The target is an exosome protein from Candidatus Bathyarchaeota archaeon.

Target sequence: MISYVEIRAFAHATEDVDKVVQAVKNLLPQQASEELVFKKTSLKGHHGNPIVLVETKIQGKTMIKAFVERLSSGLSTLDREFLSRNFEQHVRKGSLYLRFDKQSAFMGELRFGSADPLHLRVGFKTGKREEMMKILRELGVLS

Starting minibinder sequence: QKKRIYTPYDWWPPEDKLLEILQNPEKYSKKSLSRAQYFLDKLAKGEADEQSMDEFVKEEEAQ

The predicted pose of the binder on its target:
């Protein structure tokens, strides 16, 4: 069973932080997204450039169900196949790690991506990879 | 359509150490802080090199 989802996103100096927050909210249905609490941390890059770290955590049975349903309905066939085929590379000791393209998420579309991503850590109660795959297939996230 | 980029990398444990350094600058040297800021820039753009970031974090954990 999934216990929580932790999310990190970075807002660059030229970005509206509220749009980055909206991109994260789009990982949930609208009603559920209003329950999220965001922590914003001001950081500086190597040249003194401002970067805002945006963090939130999805927990509790209802919120986790909403997240799973969003993934189940929103992931493309290609992304499901990539995750299924490369599952071991995304998993360590009961955690599944995902990256979603931040711009796509802001537009309401779930796409895996490594450029300027949303960073997710999905925590499972089991540490066993095969059980995690079975759970995700039963939930309709994996094909 | 173009093939979707696969991202199997797990950045979370190196991110934890990186962020700890950046949020506690009084505990770390100027060199460590500057390196952490370099990796923050790369991580935020999704351009961080896994091996380089992992090596940095291991060096910092050994101190």
């Amino acid at each position: 069973m999934i216990s929580y989802v932790e999310i990190r996103a970075f807002a660059h100096a030229t970005e509206d932080v509220d749009k980055v927050v909206q991109a994260v909210k789009n990982l949930l249905p609208q009603q559920a997204s209003e329950e999220l609490v965001f922590k914003k941390t001001s950081l500086k890059g190597h040249h003194g450039n401002p970067i805002v770290l945006v963090e939130t955590k999805i927990q509790g049975k209802t919120m986790i169900k909403a997240f799973v349903e969003r993934l189940s309905s929103g992931l493309s066939t290609l992304d499901r196949e990539f995750l299924s085929r490369n599952f071991e590379q995304h998993v360590r000791k009961g955690s599944l790690y995902l990256r979603f393209d931040k711009q796509s998420a802001f537009m309401g579309e779930l796409r895996f991506g490594s450029a300027d991503p949303l960073h997710l850590r999905v925590g499972f109660k089991t540490g066993k990879r095969e059980e995690m795959m079975k759970i995700l297939r039963e939930l309709g996230v994996l094909s | 359509q173009k093939k979707r980029i696969y991202t199997p990398y797990d950045w979370w444990p190196p991110e934890d150490k990186l962020l700890e350094i950046l949020q506690n600058p009084e505990k770390y040297s100027k060199k460590s802080l500057s390196r952490a800021q370099y990796f923050l820039d790369k991580l935020a753009k999704g351009e961080a090199d896994e091996q380089s970031m992992d090596e940095f974090v291991k060096e910092e954990e050994a101190q």

All structures and binding effects described here are computational predictions, and none rests on experimental measurement.

## Candidate 1: E15Q and D41E

The binder replacements E15Q and D41E are together predicted to be neutral, so the starting design remains the current lead. Q15 trades a salt bridge with target R8 for a hydrogen bond, keeps the bond to target H119, and packs against both and target F10. E41 still bonds to the backbone of target H46 but loses target G45 and N49, so the changes may offset each other.

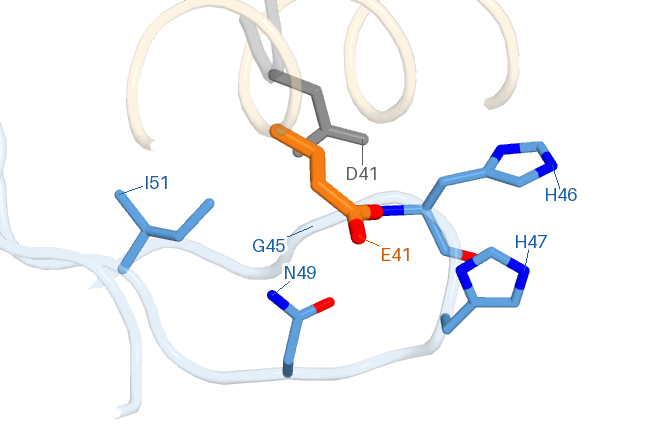
D41E beside target G45, H46 and N49, with the old side chain gray, the new one orange and target residues blue. In every panel, a dashed line is a polar contact in that particular model; a bond that most other predictions lack is treated as absent in the text.

## Candidate 2: D41A and K45N

Combining D41A with K45N brings a large predicted loss. The model cannot place this binder reliably. Alanine lacks the carboxylate with which D41 bonds to target H46 and N49, a plausible cost, although K45N may contribute.

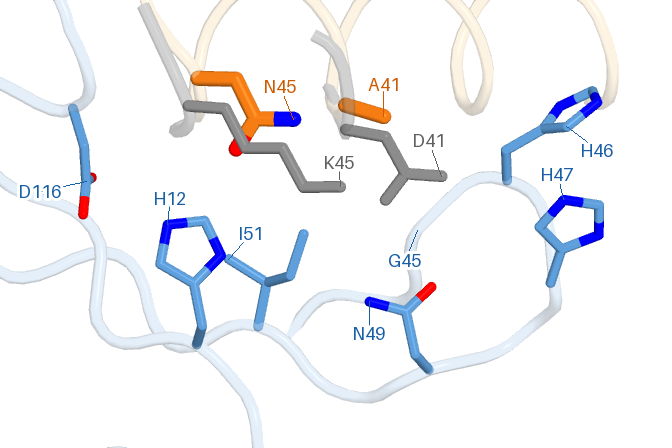
D41A and K45N near target H46, N49 and D116.

## Candidate 3: D16E, L40Q and D41E

D16E, L40Q and D41E are predicted to be strongly deleterious. No dependable binding mode emerges. In the current lead, D16 pairs with target R8 and R121, while L40 rests on target F10, L43 and I51. Polar glutamine probably suits that hydrophobic patch badly, but its effect is not isolated.

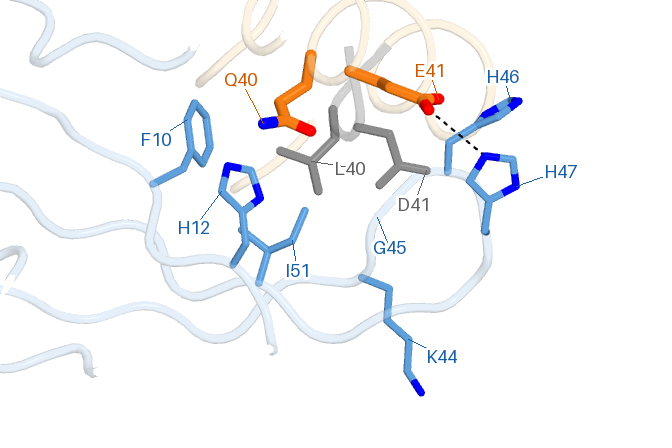
L40Q and D41E with target F10, H46 and I51.

## Candidate 4: D41S and K45S

With D41S and K45S, the design is a poorer predicted binder. The short S41 bonds to the backbone of target H46 but no longer reaches target N49, and position 45 loses its backbone bond to target D116. Binder S34 also releases target H46, suggesting a looser hold by the second helix.

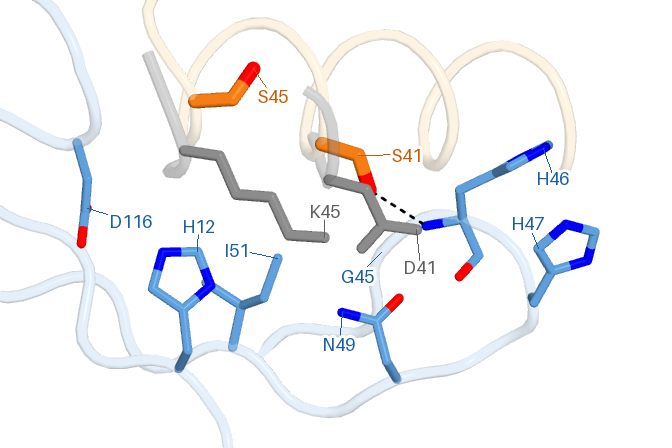
D41S and K45S beside target H46, N49 and D116.

## Candidate 5: W11H, D41E and K45L

W11H, D41E and K45L are predicted to impair binding. Position 11 moves from target R99 to R92, and E41 retains only the bond to the target H46 backbone. L45 packs against target H12 in place of the backbone bond to D116. Lost polar contacts may outweigh this new packing.

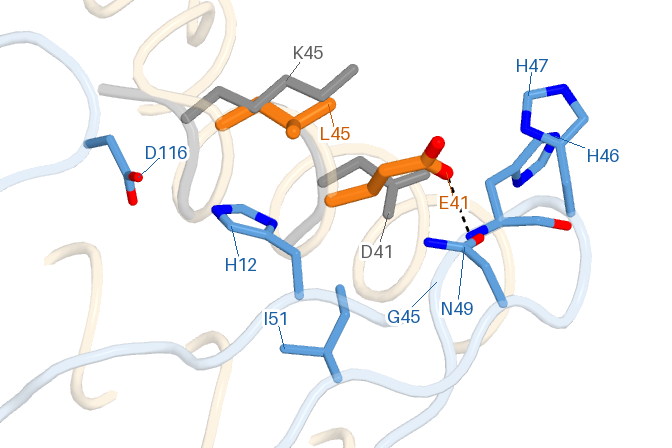
D41E and K45L among target H12, H46 and D116.

## Candidate 6: A44L and K45Y

The pair A44L and K45Y gives a predicted loss. L44 extends packing from target F10 to H12 and I51, but its backbone bond to H12 disappears. Y45 gives up target D116 and only grazes target H12 and N49. The added bulk may disturb the close approach that backbone bonds require.

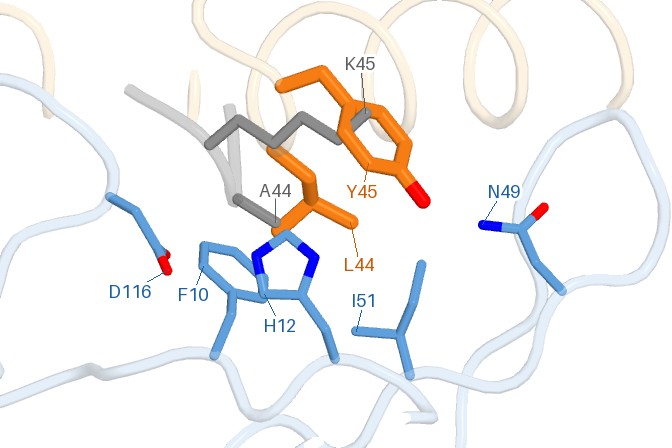
A44L and K45Y against target F10, H12 and I51.

## Candidate 7: P14M and E15Q

P14M with E15Q is predicted to be beneficial, and this design becomes the current lead. Q15 again hydrogen-bonds to target R8 and H119 while packing on target F10. Position 14 makes no lasting target contact, although removing proline could favor the first helix. Because E15Q also appears in the neutral candidate 1, it cannot take sole credit.

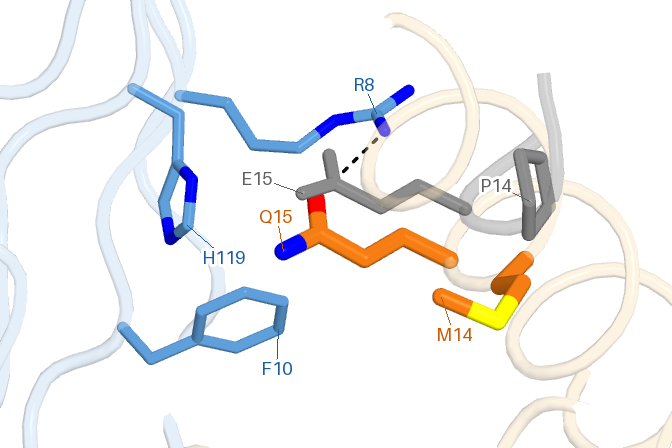
E15Q and P14M, with target R8, F10 and H119.

## Candidate 8: R4K, Q37A and K45N

R4K, Q37A and K45N leave predicted binding essentially unchanged and are not retained. Position 4 stays clear of the target, and N45 weakens the contact that K45 now makes with target H12. A37 preserves packing on target G45 and the backbone-to-backbone bond with target H46, which needs no glutamine side chain.

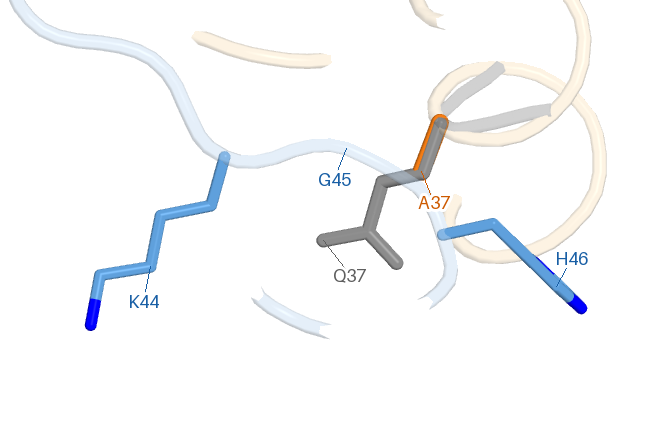
Q37A alongside target K44, G45 and H46.

## Candidate 9: Y6F, Q15R and L19I

Y6F, Q15R and L19I yield a much poorer predicted binder. R15 loses the hydrogen bonds of Q15 and places a positive charge beside target R8, making repulsion a likely cause. F6 also lets go of target F82 and H90, whereas I19 maintains packing on target L53.

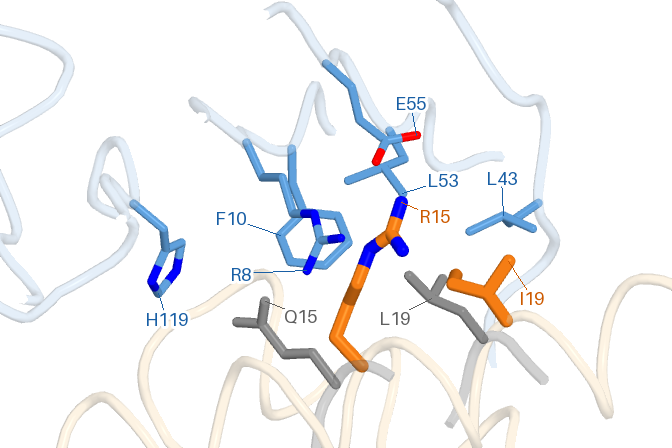
Q15R and L19I near target R8, L53 and H119.

## Candidate 10: Q15W and G46Y

Introducing Q15W and G46Y is predicted to be deleterious. W15 covers target R8, F10 and H119 without the hydrogen bonds of glutamine. Y46 bonds to target R99, but the binder shifts, and Q37 loses its backbone bond to target H46. The larger residues appear to gain contacts at the expense of the existing fit.

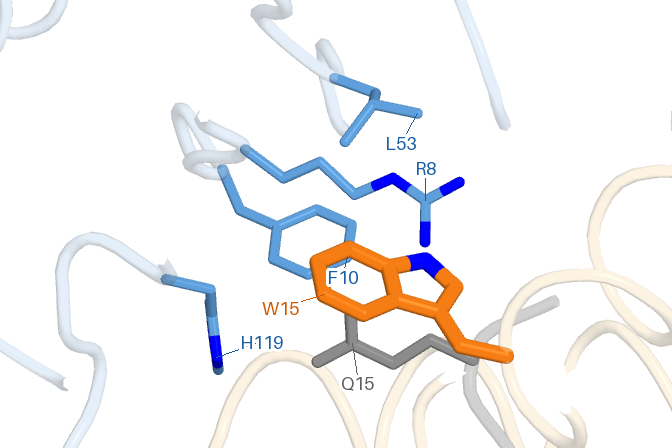
Q15W against target R8, F10 and H119.

## Candidate 11: L19F and L22F

A predicted loss follows from L19F and L22F. F19 spreads from target L53 onto R8, F10 and L43, and F22 settles on target K44 and G45. Meanwhile, binder Q37 loses its backbone bond to target H46, and binder L40 leaves target F10. The two rings may crowd the second helix.

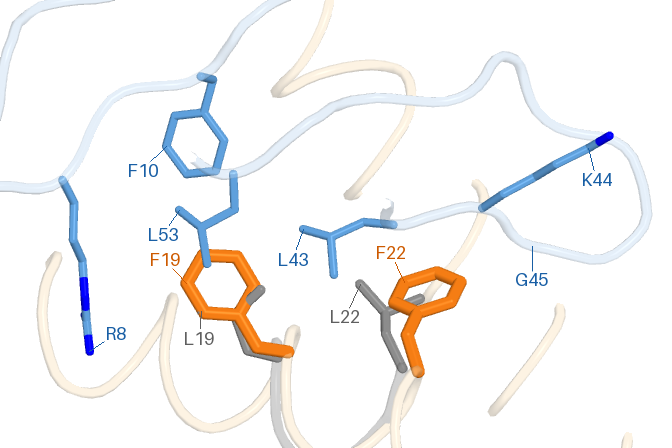
L19F and L22F with target F10, K44, G45 and L53.

## Candidate 12: K3Q, R4V and L40P

K3Q, R4V and L40P are predicted to impair binding severely. Positions 3 and 4 have no persistent target contact before or after. P40 abandons target F10 and L43 and merely brushes I51. Proline is the likeliest cause, since it removes hydrophobic reach and lacks the amide hydrogen needed within a helix.

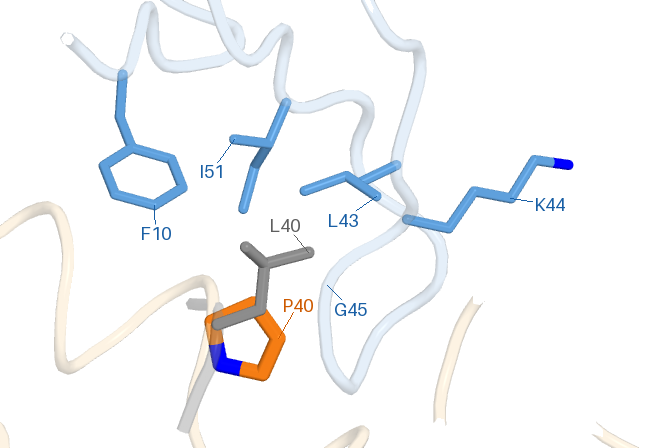
L40P facing target F10, L43 and I51.

## Candidate 13: F39H, D41E and K45L

F39H, D41E and K45L produce a predicted gain and are carried into the current lead. Where D41 only packs on target H46 in the preceding lead, E41 hydrogen-bonds to target H12, N49 and the H46 backbone. L45 continues to pack on target H12, and H39 makes no stable contact. The reach of glutamate plausibly helps, but candidates 1 and 5 lack this network, so it seems to depend on the surrounding sequence.

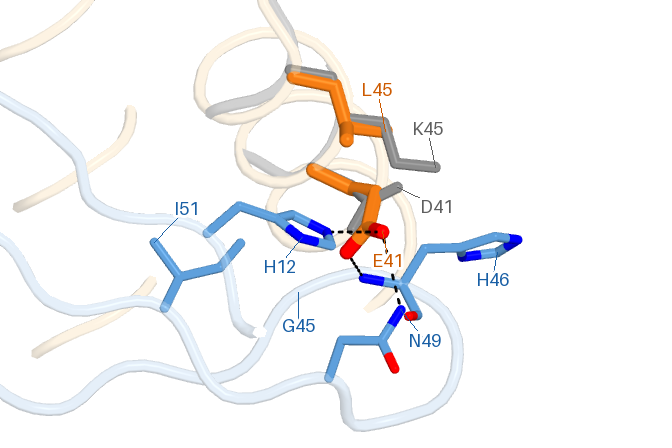
D41E and K45L beside target H12, H46 and N49.

## Candidate 14: L19F and L40V

The combination of L19F and L40V is predicted to be neutral, and the current lead stands. F19 again adds target R8, F10 and L43 to its contacts, while the shorter V40 only skims target F10, L43 and I51. Growth at one position may compensate for shrinkage at the other on this shared surface.

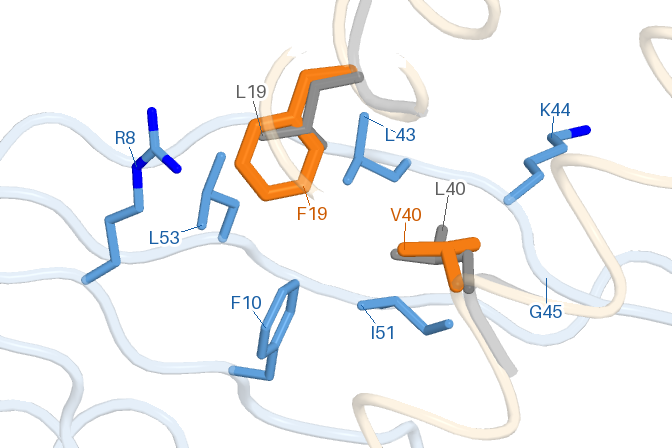
L19F and L40V over target F10, L43, I51 and L53.

## Candidate 15: W11H, P13S and L33I

W11H, P13S and L33I make a better predicted binder, which takes over as the current lead. H11 hydrogen-bonds to target R99, replacing tryptophan packing on target R99 and H119, and binder W12 gains a backbone bond to target R8. Neither S13 nor I33 steadily touches the target. Removing proline may let the first helix settle, which could explain why H11 finds R99 here but not in candidate 5.

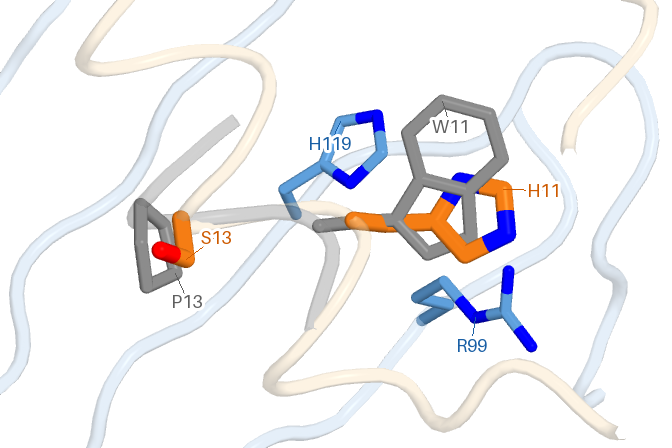
W11H and P13S, with target R99 and H119.

## Candidate 16: L19H, L40K and E41F

For L19H, L40K and E41F, the predicted loss is large. The complex cannot be modelled with confidence. Lysine would bring charge to the hydrophobic patch around target F10, phenylalanine cannot reproduce the hydrogen bonds of E41, and histidine makes the partner of target L53 more polar. Any of these could contribute.

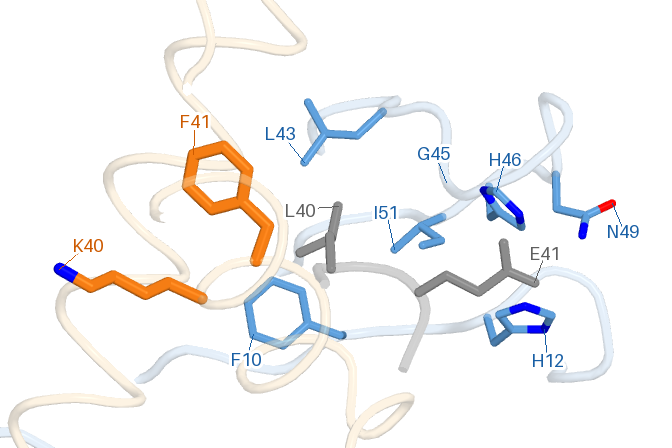
E41F and L40K, laid onto the earlier design's pose, near target F10, H12 and N49.

## Candidate 17: Y9W, W12Y and E41N

Y9W, W12Y and E41N are predicted to be deleterious and are not adopted. W9 preserves packing on target R92 and Y97, but the smaller Y12 loses target E6 and L120. N41 still touches target G45 and H46, yet forms none of the hydrogen bonds of E41. Both reductions probably matter.

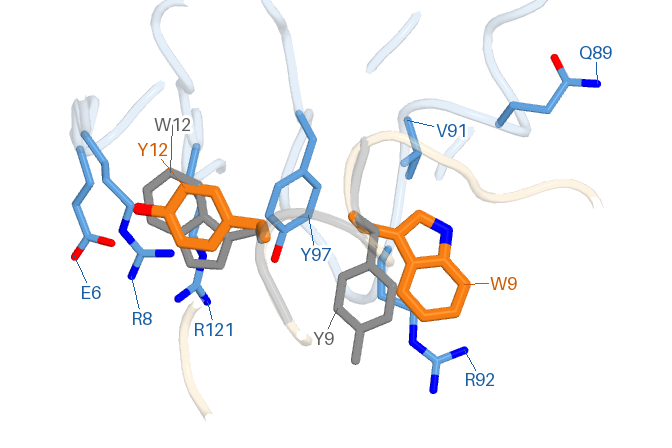
W12Y and Y9W among target E6, R8, R92 and Y97.

## The resulting design

Candidate 15 is the best design overall, with a confidently modelled interface and a large predicted gain over the start. It carries W11H, P13S, P14M, E15Q, L33I, F39H, D41E and K45L.

Final sequence: QKKRIYTPYDHWSMQDKLLEILQNPEKYSKKSISRAQYHLEKLALGEADEQSMDEFVKEEEAQ

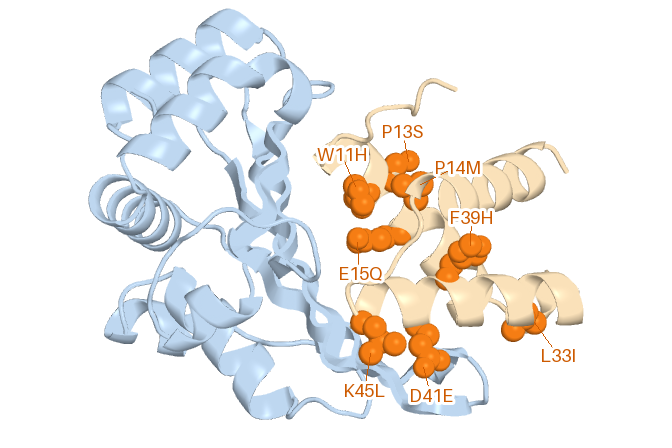
The final complex, with the target pale blue, the binder pale orange and side chains that differ from the start as orange spheres.

## What the target asks of a binder

On the first binder helix, the predictions favor a large aromatic, W12, spanning target E6, R8, Y97 and H119 to R121, with P8 and Y9 packing around target Y97. Polar partners complete this region: H11 for target R99, Q15 for target R8 and H119, and acidic D16 for target R8. Hydrophobic L19 covers target L53.

On the second helix, they favor hydrophobic L40 against target F10, L43 and I51, and the long carboxylate of E41 reaching target H12, H46 and N49. Small A44 and nonpolar L45 pack on target H12, while position 37 contributes a backbone bond to target H46.

The predictions disfavor positive charge at binder position 15, polar residues or proline at 40, loss of the carboxylate at 41, and bulk that displaces backbone hydrogen bonds. Because every candidate combines replacements, these preferences remain inferences about residues acting together.